The target is a type II toxin-antitoxin system RelE/ParE family toxin from Verrucomicrobiota.

Target sequence: MSRTLLYHSAIQREIRGILNYYEDISEQLADDFWDELTSAFDYARRFPFLHHFDPSGRRRCNLKRFPYHFLFLVTDLEIKVTVVRHNSRNPDYGALRR

Starting antibody Fv, numbered sequentially along each chain: VH: EVQLQQSGAELVKPGASVKLSCTASGFFASLYPMHWVKQRPEQGLEWIGRINIDKGDTKYDPKFQGKATITADTSSNTAYLQLSSLTSEDTAVYYCARGSRMAYWGQGTTLTVSS VL: DIVLTQSQKFMSTSVGDRVSVTCKASQNIGNNLAWYQQKPGQSPKALIYSASTRYSGVPDRFTGSGSGTDFTLTISNVQSEDLAEYFCQQYYSSLYTFGGGTKLEIK

This is the structural model for those sequences.
Amino acid sequence: MSRTLLYHSAIQREIRGILNYYEDISEQLADDFWDELTSAFDYARRFPFLHHFDPSGRRRCNLKRFPYHFLFLVTDLEIKVTVVRHNSRNPDYGALRR
Amino acid sequence: EVQLQQSGAELVKPGASVKLSCTASGFFASLYPMHWVKQRPEQGLEWIGRINIDKGDTKYDPKFQGKATITADTSSNTAYLQLSSLTSEDTAVYYCARGSRMAYWGQGTTLTVSS
Amino acid sequence: DIVLTQSQKFMSTSVGDRVSVTCKASQNIGNNLAWYQQKPGQSPKALIYSASTRYSGVPDRFTGSGSGTDFTLTISNVQSEDLAEYFCQQYYSSLYTFGGGTKLEIK
């Protein structure tokens, strides 16, 4: 069964901030980040239970090339990405979003 | 995937102005830059400029400065191309295209400038 | 401005053949090159980005190669539906430019 991929409203702003950071370095780097992030979203949608838990109790996906991860919730019908944050960010940031 | 819907064909007189629109769908619609491209049969594809919809900043090819104005409405994820002081040289198909690599293209809007 | 030159404006080939479309940049653009297909009456369709990476859904008979200044789109086992104009485009500079296009005819 294919789950629908949803996003908390804050995700746009978080990604925009990260893209701004990489665009100031180079547009190619921002594109590479975007490609890895969106591939990781799709992988989490297809294989949610292969992802380990963050201390907050949410499932977590770490990016490989970039020092970012996202947390997500899984239901029978949906995967919801609730936060995208830097690996060094306060682990409480966005952890309780629904 | 991402879909781009452009406004309909325009028939206008020389000297007038026209405003073409392109609406993007999808949750991330505002995060991608939107580009405008002109195509005349014998002139090929010409990049006009782009706008970062969420930031509002623009970049233009110098050939189109003064001719083209690109704006956006973030709430509707719509970019606009305004063309001023129309001449027969402005008769073309205008495409919007989306993303830094221009991966997604609209269906095109035919503009005809004729007396 | 970064000028992209597609030296052949027209090419003619037959179904089953192998054809190569070339694109030369006026300066080193790394791999910041895309290829587009435009069939008659249609909008451009993205085929390849980063010089050699196919977009999802693009048949594997389309291959891109090259870096720096010299780039090639190769179509192996040409099909009748490959009748189109092919454009290269650079995104190394924020002032994007296109090649002049190469029209492929299928005999």

Nothing here is measured in a lab: every structure and every effect on binding is a computer prediction.

The first candidate is heavy Asp54Glu, in CDR-H2, where the aspartate forms a salt bridge with the target's Arg16. It scores about level with the parent, meaning the best design so far, and is not kept. Glu54 still lies against Arg16 but no longer makes the bridge, which suggests that this charge pair contributes little.

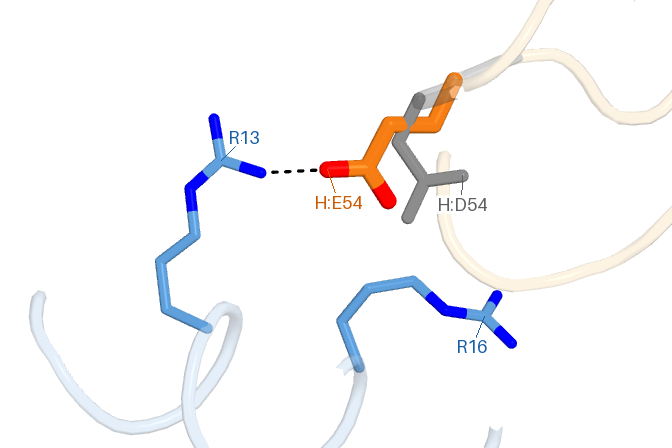
Heavy Asp54Glu near target Arg13 and Arg16, with the old side chain gray, the new one orange and target residues blue. Dashes in these pictures mark polar contacts in a single prediction; a bond that most other predictions lack is treated as absent in the text.

Heavy Phe28Gly removes a CDR-H1 ring that rests on a hydrophobic patch of the target: Tyr7, Ile11, Ile15, Trp34 and Phe41. Predicted binding is essentially unchanged, and the parent stays. Glycine only grazes the target, but neighboring heavy Phe27 gives up its backbone hydrogen bond to Gln12 and picks up Ile15 and Trp34, while light Tyr91 reaches Gln28. The second ring probably covers for the missing one.

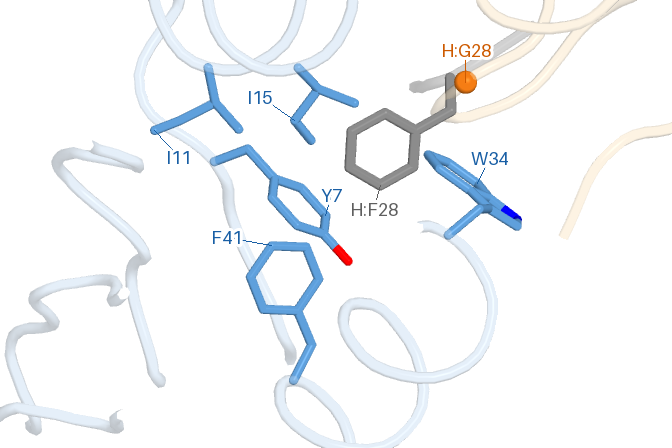
Heavy Phe28Gly with target Tyr7, Ile11, Ile15, Trp34 and Phe41.

Heavy Phe28Arg puts a long, charged side chain in place of the same ring on the hydrophobic patch. This candidate is far less likely to bind, by the model, and is dropped. No reliable bound structure emerges, so there are no new contacts to read. Since glycine is tolerated, the likely trouble is the cost of burying a charge among nonpolar residues.

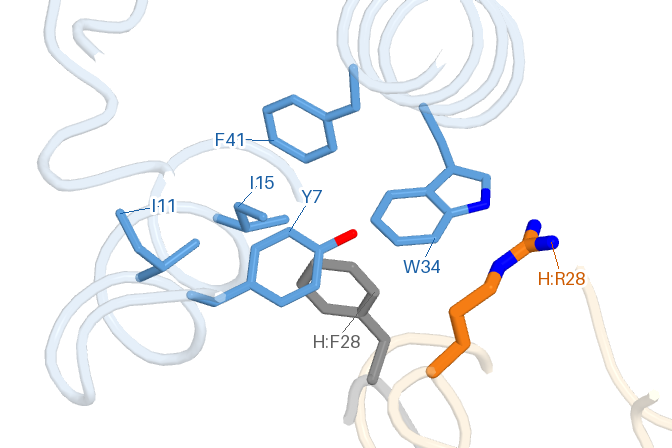
Heavy Phe28Arg with target Tyr7, Ile11, Ile15, Trp34 and Phe41.

Heavy Phe28Tyr adds only a hydroxyl to the ring lying against the target's Ile11, Ile15 and their aromatic neighbors. The edit is predicted to impair binding severely, so Phe28 remains. Again the model cannot place the antibody with any certainty. The hydroxyl may lack room or a hydrogen-bonding partner, which would make a bulky polar group here more costly than no side chain at all.

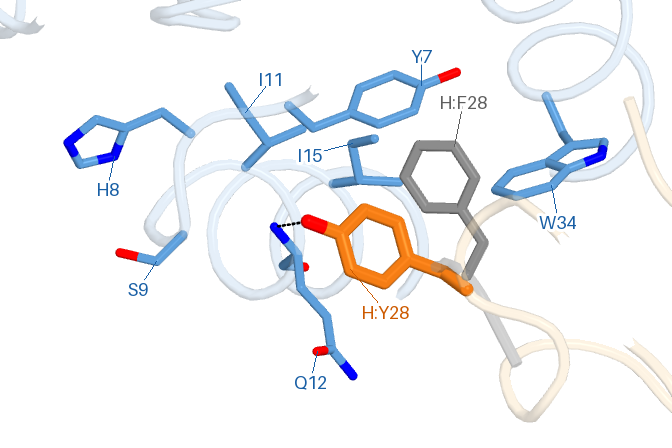
Heavy Phe28Tyr with target residues including Tyr7, Ile11, Gln12, Ile15 and Trp34.

Further along CDR-H1, heavy Tyr32Arg replaces a tyrosine that leans on the target's Trp34 and hydrogen-bonds to it. It comes out ahead in the prediction and becomes the parent. Arg32 keeps contact with Trp34, adds Ala30 and forms salt bridges with Glu23 and Asp31. Arginine seems to suit this border between nonpolar and acidic surface: its long stem can lie along the tryptophan while its tip reaches the carboxylates. That apparently outweighs having the target's positive Arg16 nearby.

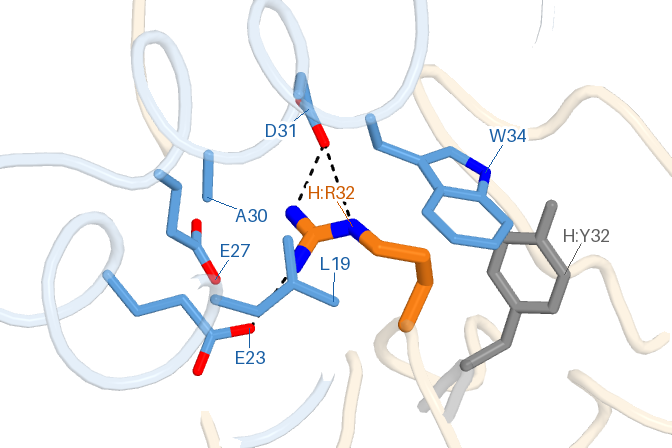
Heavy Tyr32Arg with target Leu19, Glu23, Glu27, Ala30, Asp31 and Trp34.

Heavy Gly99Asp changes a CDR-H3 residue that has no consistent contact with the target. It is predicted to boost binding and is carried forward alongside Arg32. Asp99's own contacts do not explain this, since it sits near the target's Asp31 and Asp35, which should repel it. Elsewhere, heavy Phe28 gains Gln12, heavy Leu31 gains Leu19 and heavy Ser100 gains Glu27, while heavy Phe27 lets go of Ile11 and Gln12. The benefit may be indirect, perhaps because replacing a flexible glycine changes how the loops settle.

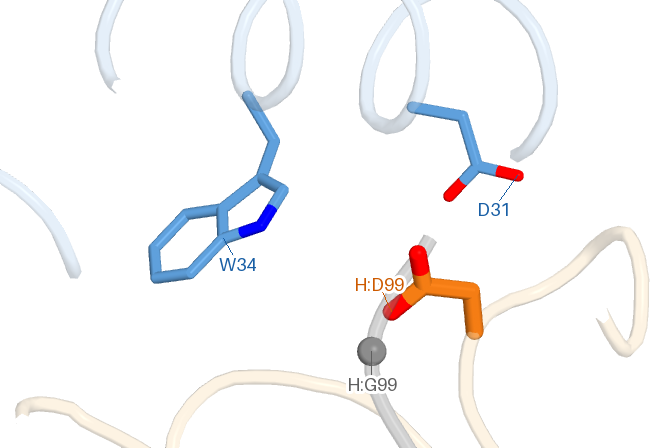
Heavy Gly99Asp with target Asp31 and Trp34.

Heavy Arg32Asn swaps out the arginine, which in this parent touches the target's Leu19, Ala30 and Trp34 and pairs with Glu23 and Asp31. The candidate scores far below the parent and is discarded. Asn32 retains only Trp34, the antibody shifts on the target, and heavy Leu31 loses Leu19 and Trp34. A short, neutral side chain presumably cannot replace the salt bridges that help hold the loop in position.

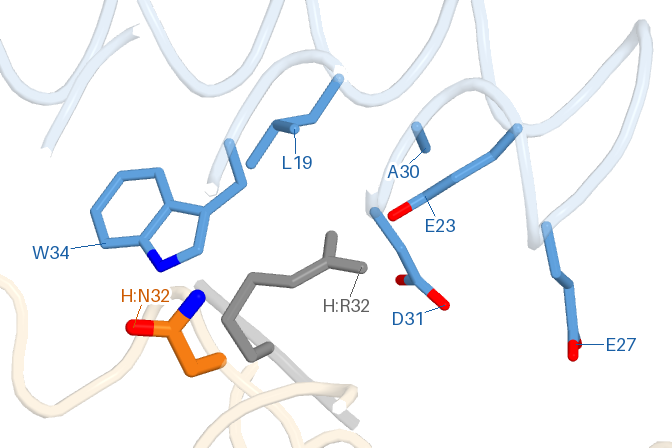
Heavy Arg32Asn with target Leu19, Glu23, Glu27, Ala30, Asp31 and Trp34.

Heavy Phe28Pro returns to the ring that now contacts the target's Tyr7, Ile11, Gln12, Ile15 and Trp34. It is predicted to diminish binding, and the parent stands. Pro28 touches only Trp34, and heavy Phe27 picks up just Ile11. Unlike glycine, proline restricts the backbone and may keep the loop from rearranging to cover the patch, though the two edits are made on different parents.

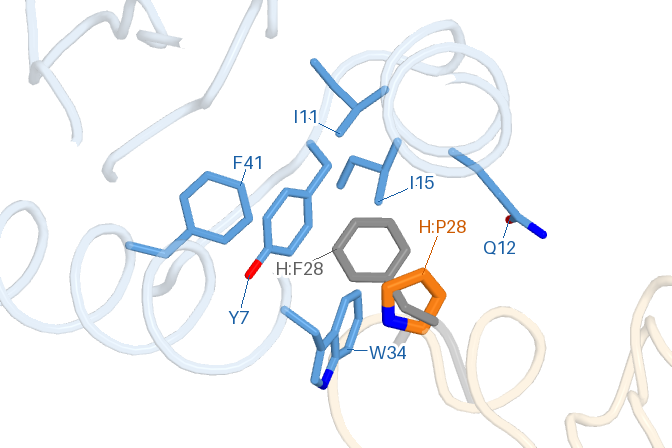
Heavy Phe28Pro with target Tyr7, Ile11, Gln12, Ile15, Trp34 and Phe41.

Heavy Leu31Met alters a CDR-H1 leucine nestled among the target's Gln12, Ile15, Arg16, Leu19 and Trp34, with a backbone hydrogen bond to Arg16. It comes out behind in the prediction and is not kept. Met31 makes all the same contacts, so they do not account for the drop. Heavy Phe27 gains Ile15, while heavy Lys55 loses its hydrogen bond to Asn20. That loss may matter, or the more flexible methionine may fill the site less snugly.

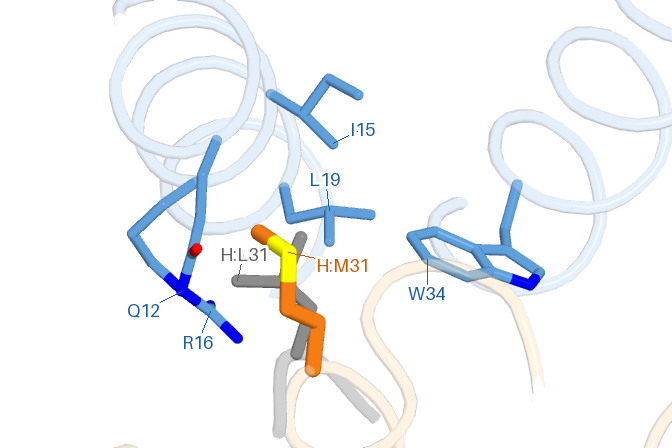
Heavy Leu31Met with target Gln12, Ile15, Arg16, Leu19 and Trp34.

In CDR-H3, heavy Ser100Phe replaces a serine that touches the target's Glu27 and hydrogen-bonds to Asp31 through both side chain and backbone. The edit is predicted to improve binding and joins Arg32 and Asp99 in the new parent. Phe100 keeps the backbone bond and spreads across Glu23, Glu27 and Asp31. Heavy Arg101 gains a hydrogen bond to Gln28 and heavy Phe27 reaches Ile15, although heavy Arg32 loses Leu19 and its Glu23 salt bridge. Even acidic side chains have nonpolar stems, and a broad ring probably covers them well.

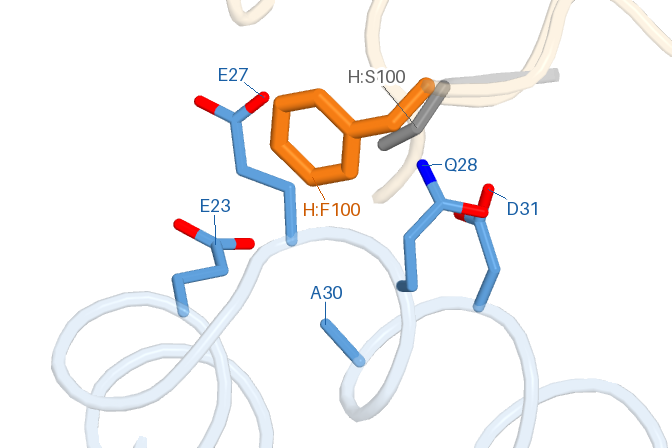
Heavy Ser100Phe with target Glu23, Glu27, Gln28, Ala30 and Asp31.

Heavy Arg32Ala trims the arginine, now bridging to the target's Asp31 and resting on Trp34, to a methyl group. By the model, this candidate is much less likely to bind, and it is set aside. Ala32 still touches Trp34, but the salt bridge is gone, and heavy Phe27 slides from Ile15, Trp34 and Thr38 toward Ile11 and Gln12. Tyrosine, asparagine and alanine all reach Trp34 from here, so arginine's advantage likely lies in its charge and reach.

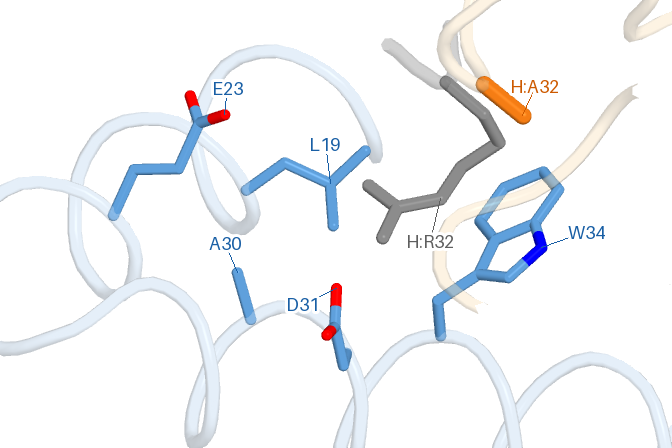
Heavy Arg32Ala with target Leu19, Glu23, Ala30, Asp31 and Trp34.

Heavy Ser30Asp puts a negative charge on a CDR-H1 position that hydrogen-bonds to the target's Gln12. It scores on a par with the parent, which is retained. Asp30 also hydrogen-bonds to Gln12, and its charge finds no salt bridge, so it seems to offer nothing beyond serine.

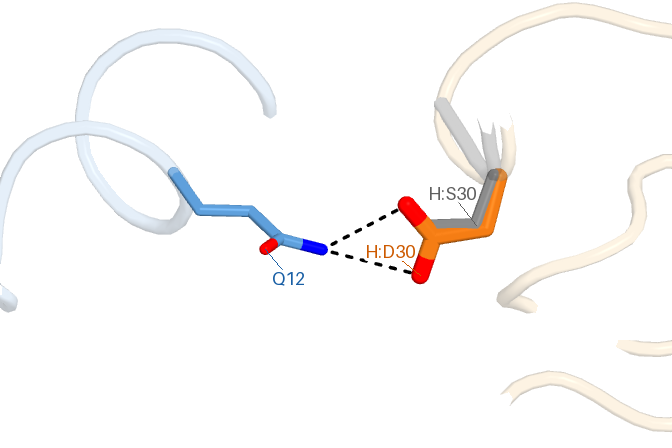
Heavy Ser30Asp with target Gln12.

Heavy Leu31Thr places a smaller, more polar residue where leucine contacts the target's Gln12, Ile15, Arg16 and Trp34. It is predicted to diminish binding sharply, so Leu31 stays. Thr31 keeps only the backbone hydrogen bond to Arg16, and heavy Phe27 again retreats toward Ile11 and Gln12. Threonine is probably too short to fill the site. Taken with methionine, this suggests that both nonpolar bulk and shape count.

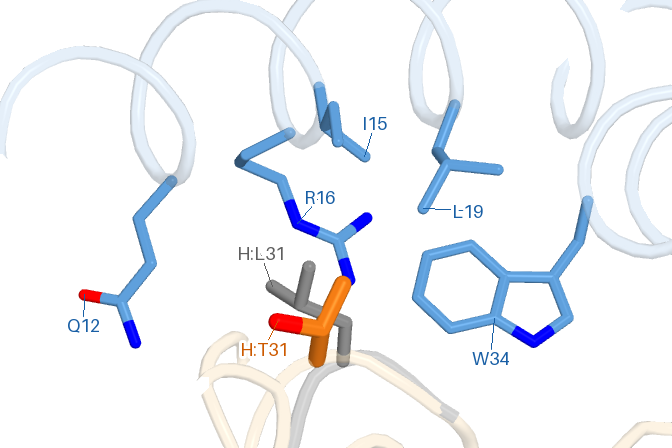
Heavy Leu31Thr with target Gln12, Ile15, Arg16, Leu19 and Trp34.

Heavy Phe100Leu exchanges the ring lying over the target's Glu23, Glu27 and Asp31 for an aliphatic side chain. The candidate comes out far behind in the prediction and is dropped. Leu100 touches Glu27 and Asp31 but misses Glu23 and loses the backbone hydrogen bond, and heavy Phe27 makes the same retreat. Hydrophobicity alone appears insufficient. Serine and phenylalanine both allow that backbone bond, so a shape that preserves it may matter along with the ring's reach.

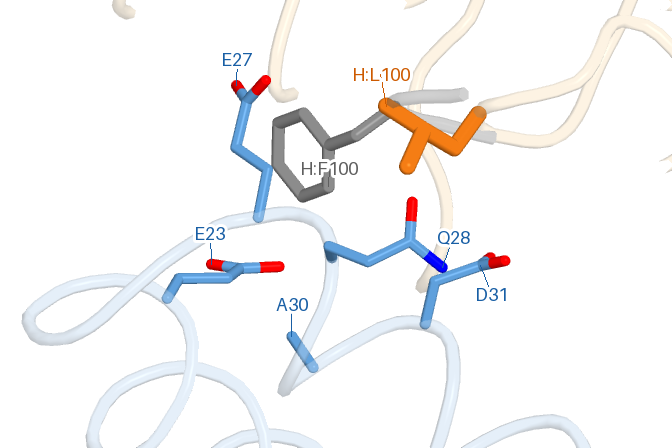
Heavy Phe100Leu with target Glu23, Glu27, Gln28, Ala30 and Asp31.

Heavy Phe100Asp sets a carboxylate in place of the same ring on the target's Glu23, Glu27 and Asp31. It is predicted to impair binding heavily, and Phe100 is kept. Asp100 touches only Asp31, a like charge, with no backbone hydrogen bond, and heavy Phe27 moves as before. Repulsion plausibly contributes, but neutral leucine also fares badly, so losing the ring and the bond may be enough.

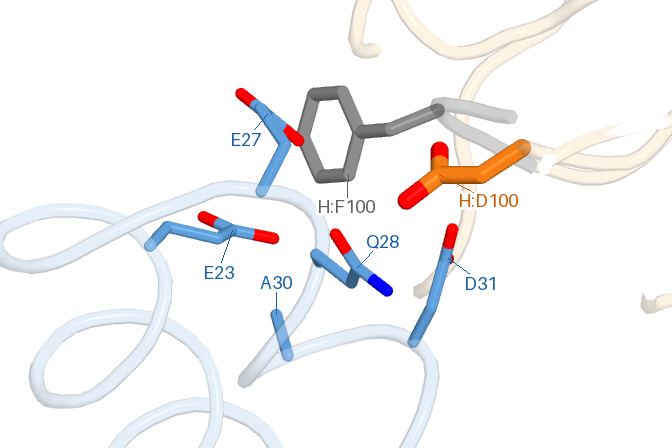
Heavy Phe100Asp with target Glu23, Glu27, Gln28, Ala30 and Asp31.

Heavy Ser30Val removes the hydroxyl from the serine that hydrogen-bonds to the target's Gln12. Predicted binding hardly moves, and the parent is unchanged. Val30 only brushes Gln12 and Arg16, so the hydrogen bond looks dispensable.

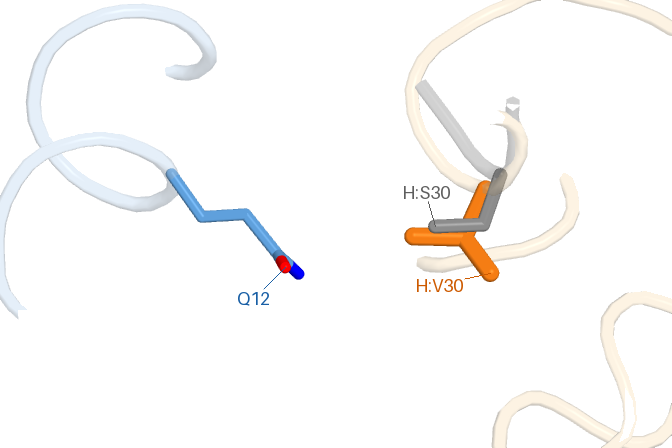
Heavy Ser30Val with target Gln12.

The best design overall is heavy Tyr32Arg/Gly99Asp/Ser100Phe, which scores far above the starting antibody and has a confidently predicted interface.

Final sequence: VH: EVQLQQSGAELVKPGASVKLSCTASGFFASLRPMHWVKQRPEQGLEWIGRINIDKGDTKYDPKFQGKATITADTSSNTAYLQLSSLTSEDTAVYYCARDFRMAYWGQGTTLTVSS VL: DIVLTQSQKFMSTSVGDRVSVTCKASQNIGNNLAWYQQKPGQSPKALIYSASTRYSGVPDRFTGSGSGTDFTLTISNVQSEDLAEYFCQQYYSSLYTFGGGTKLEIK

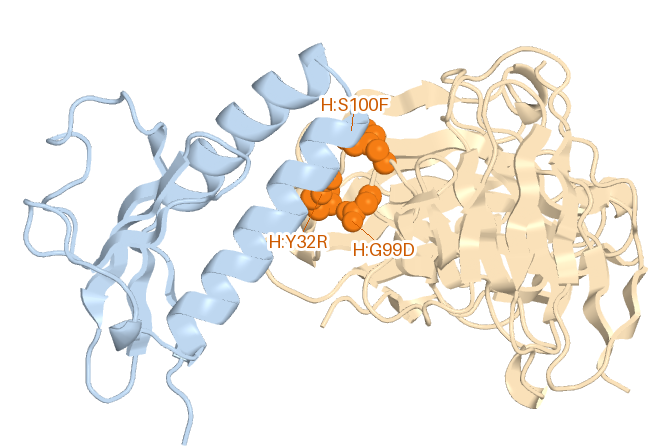
The whole final complex, with the target pale blue, the binder pale orange and side chains that differ from the start as orange spheres.

The predictions favor a binder that covers two adjoining, mostly helical surfaces, almost entirely with its heavy chain. On the hydrophobic one, around the target's Tyr7, Ile11, Ile15, Trp34 and Phe41, they favor phenylalanine at heavy 27 and 28 and leucine at heavy 31. Glycine can stand in at 28, at least in the starting antibody, but arginine, tyrosine and proline are best avoided there, as are methionine and threonine at 31.

On the acidic surface, the model favors a long, positive side chain at heavy 32, spanning the target's Trp34 and Asp31, and a phenylalanine ring at heavy 100, lying over Glu23, Glu27 and Asp31. Heavy Arg101, never varied, forms salt bridges with Asp31, Asp32 and Asp35. Aspartate is preferred to glycine at heavy 99 for unclear reasons, while heavy 30 and 54 tolerate the edits tried. Short neutral residues at 32, and leucine or aspartate at 100, are predicted to cost much of the binding.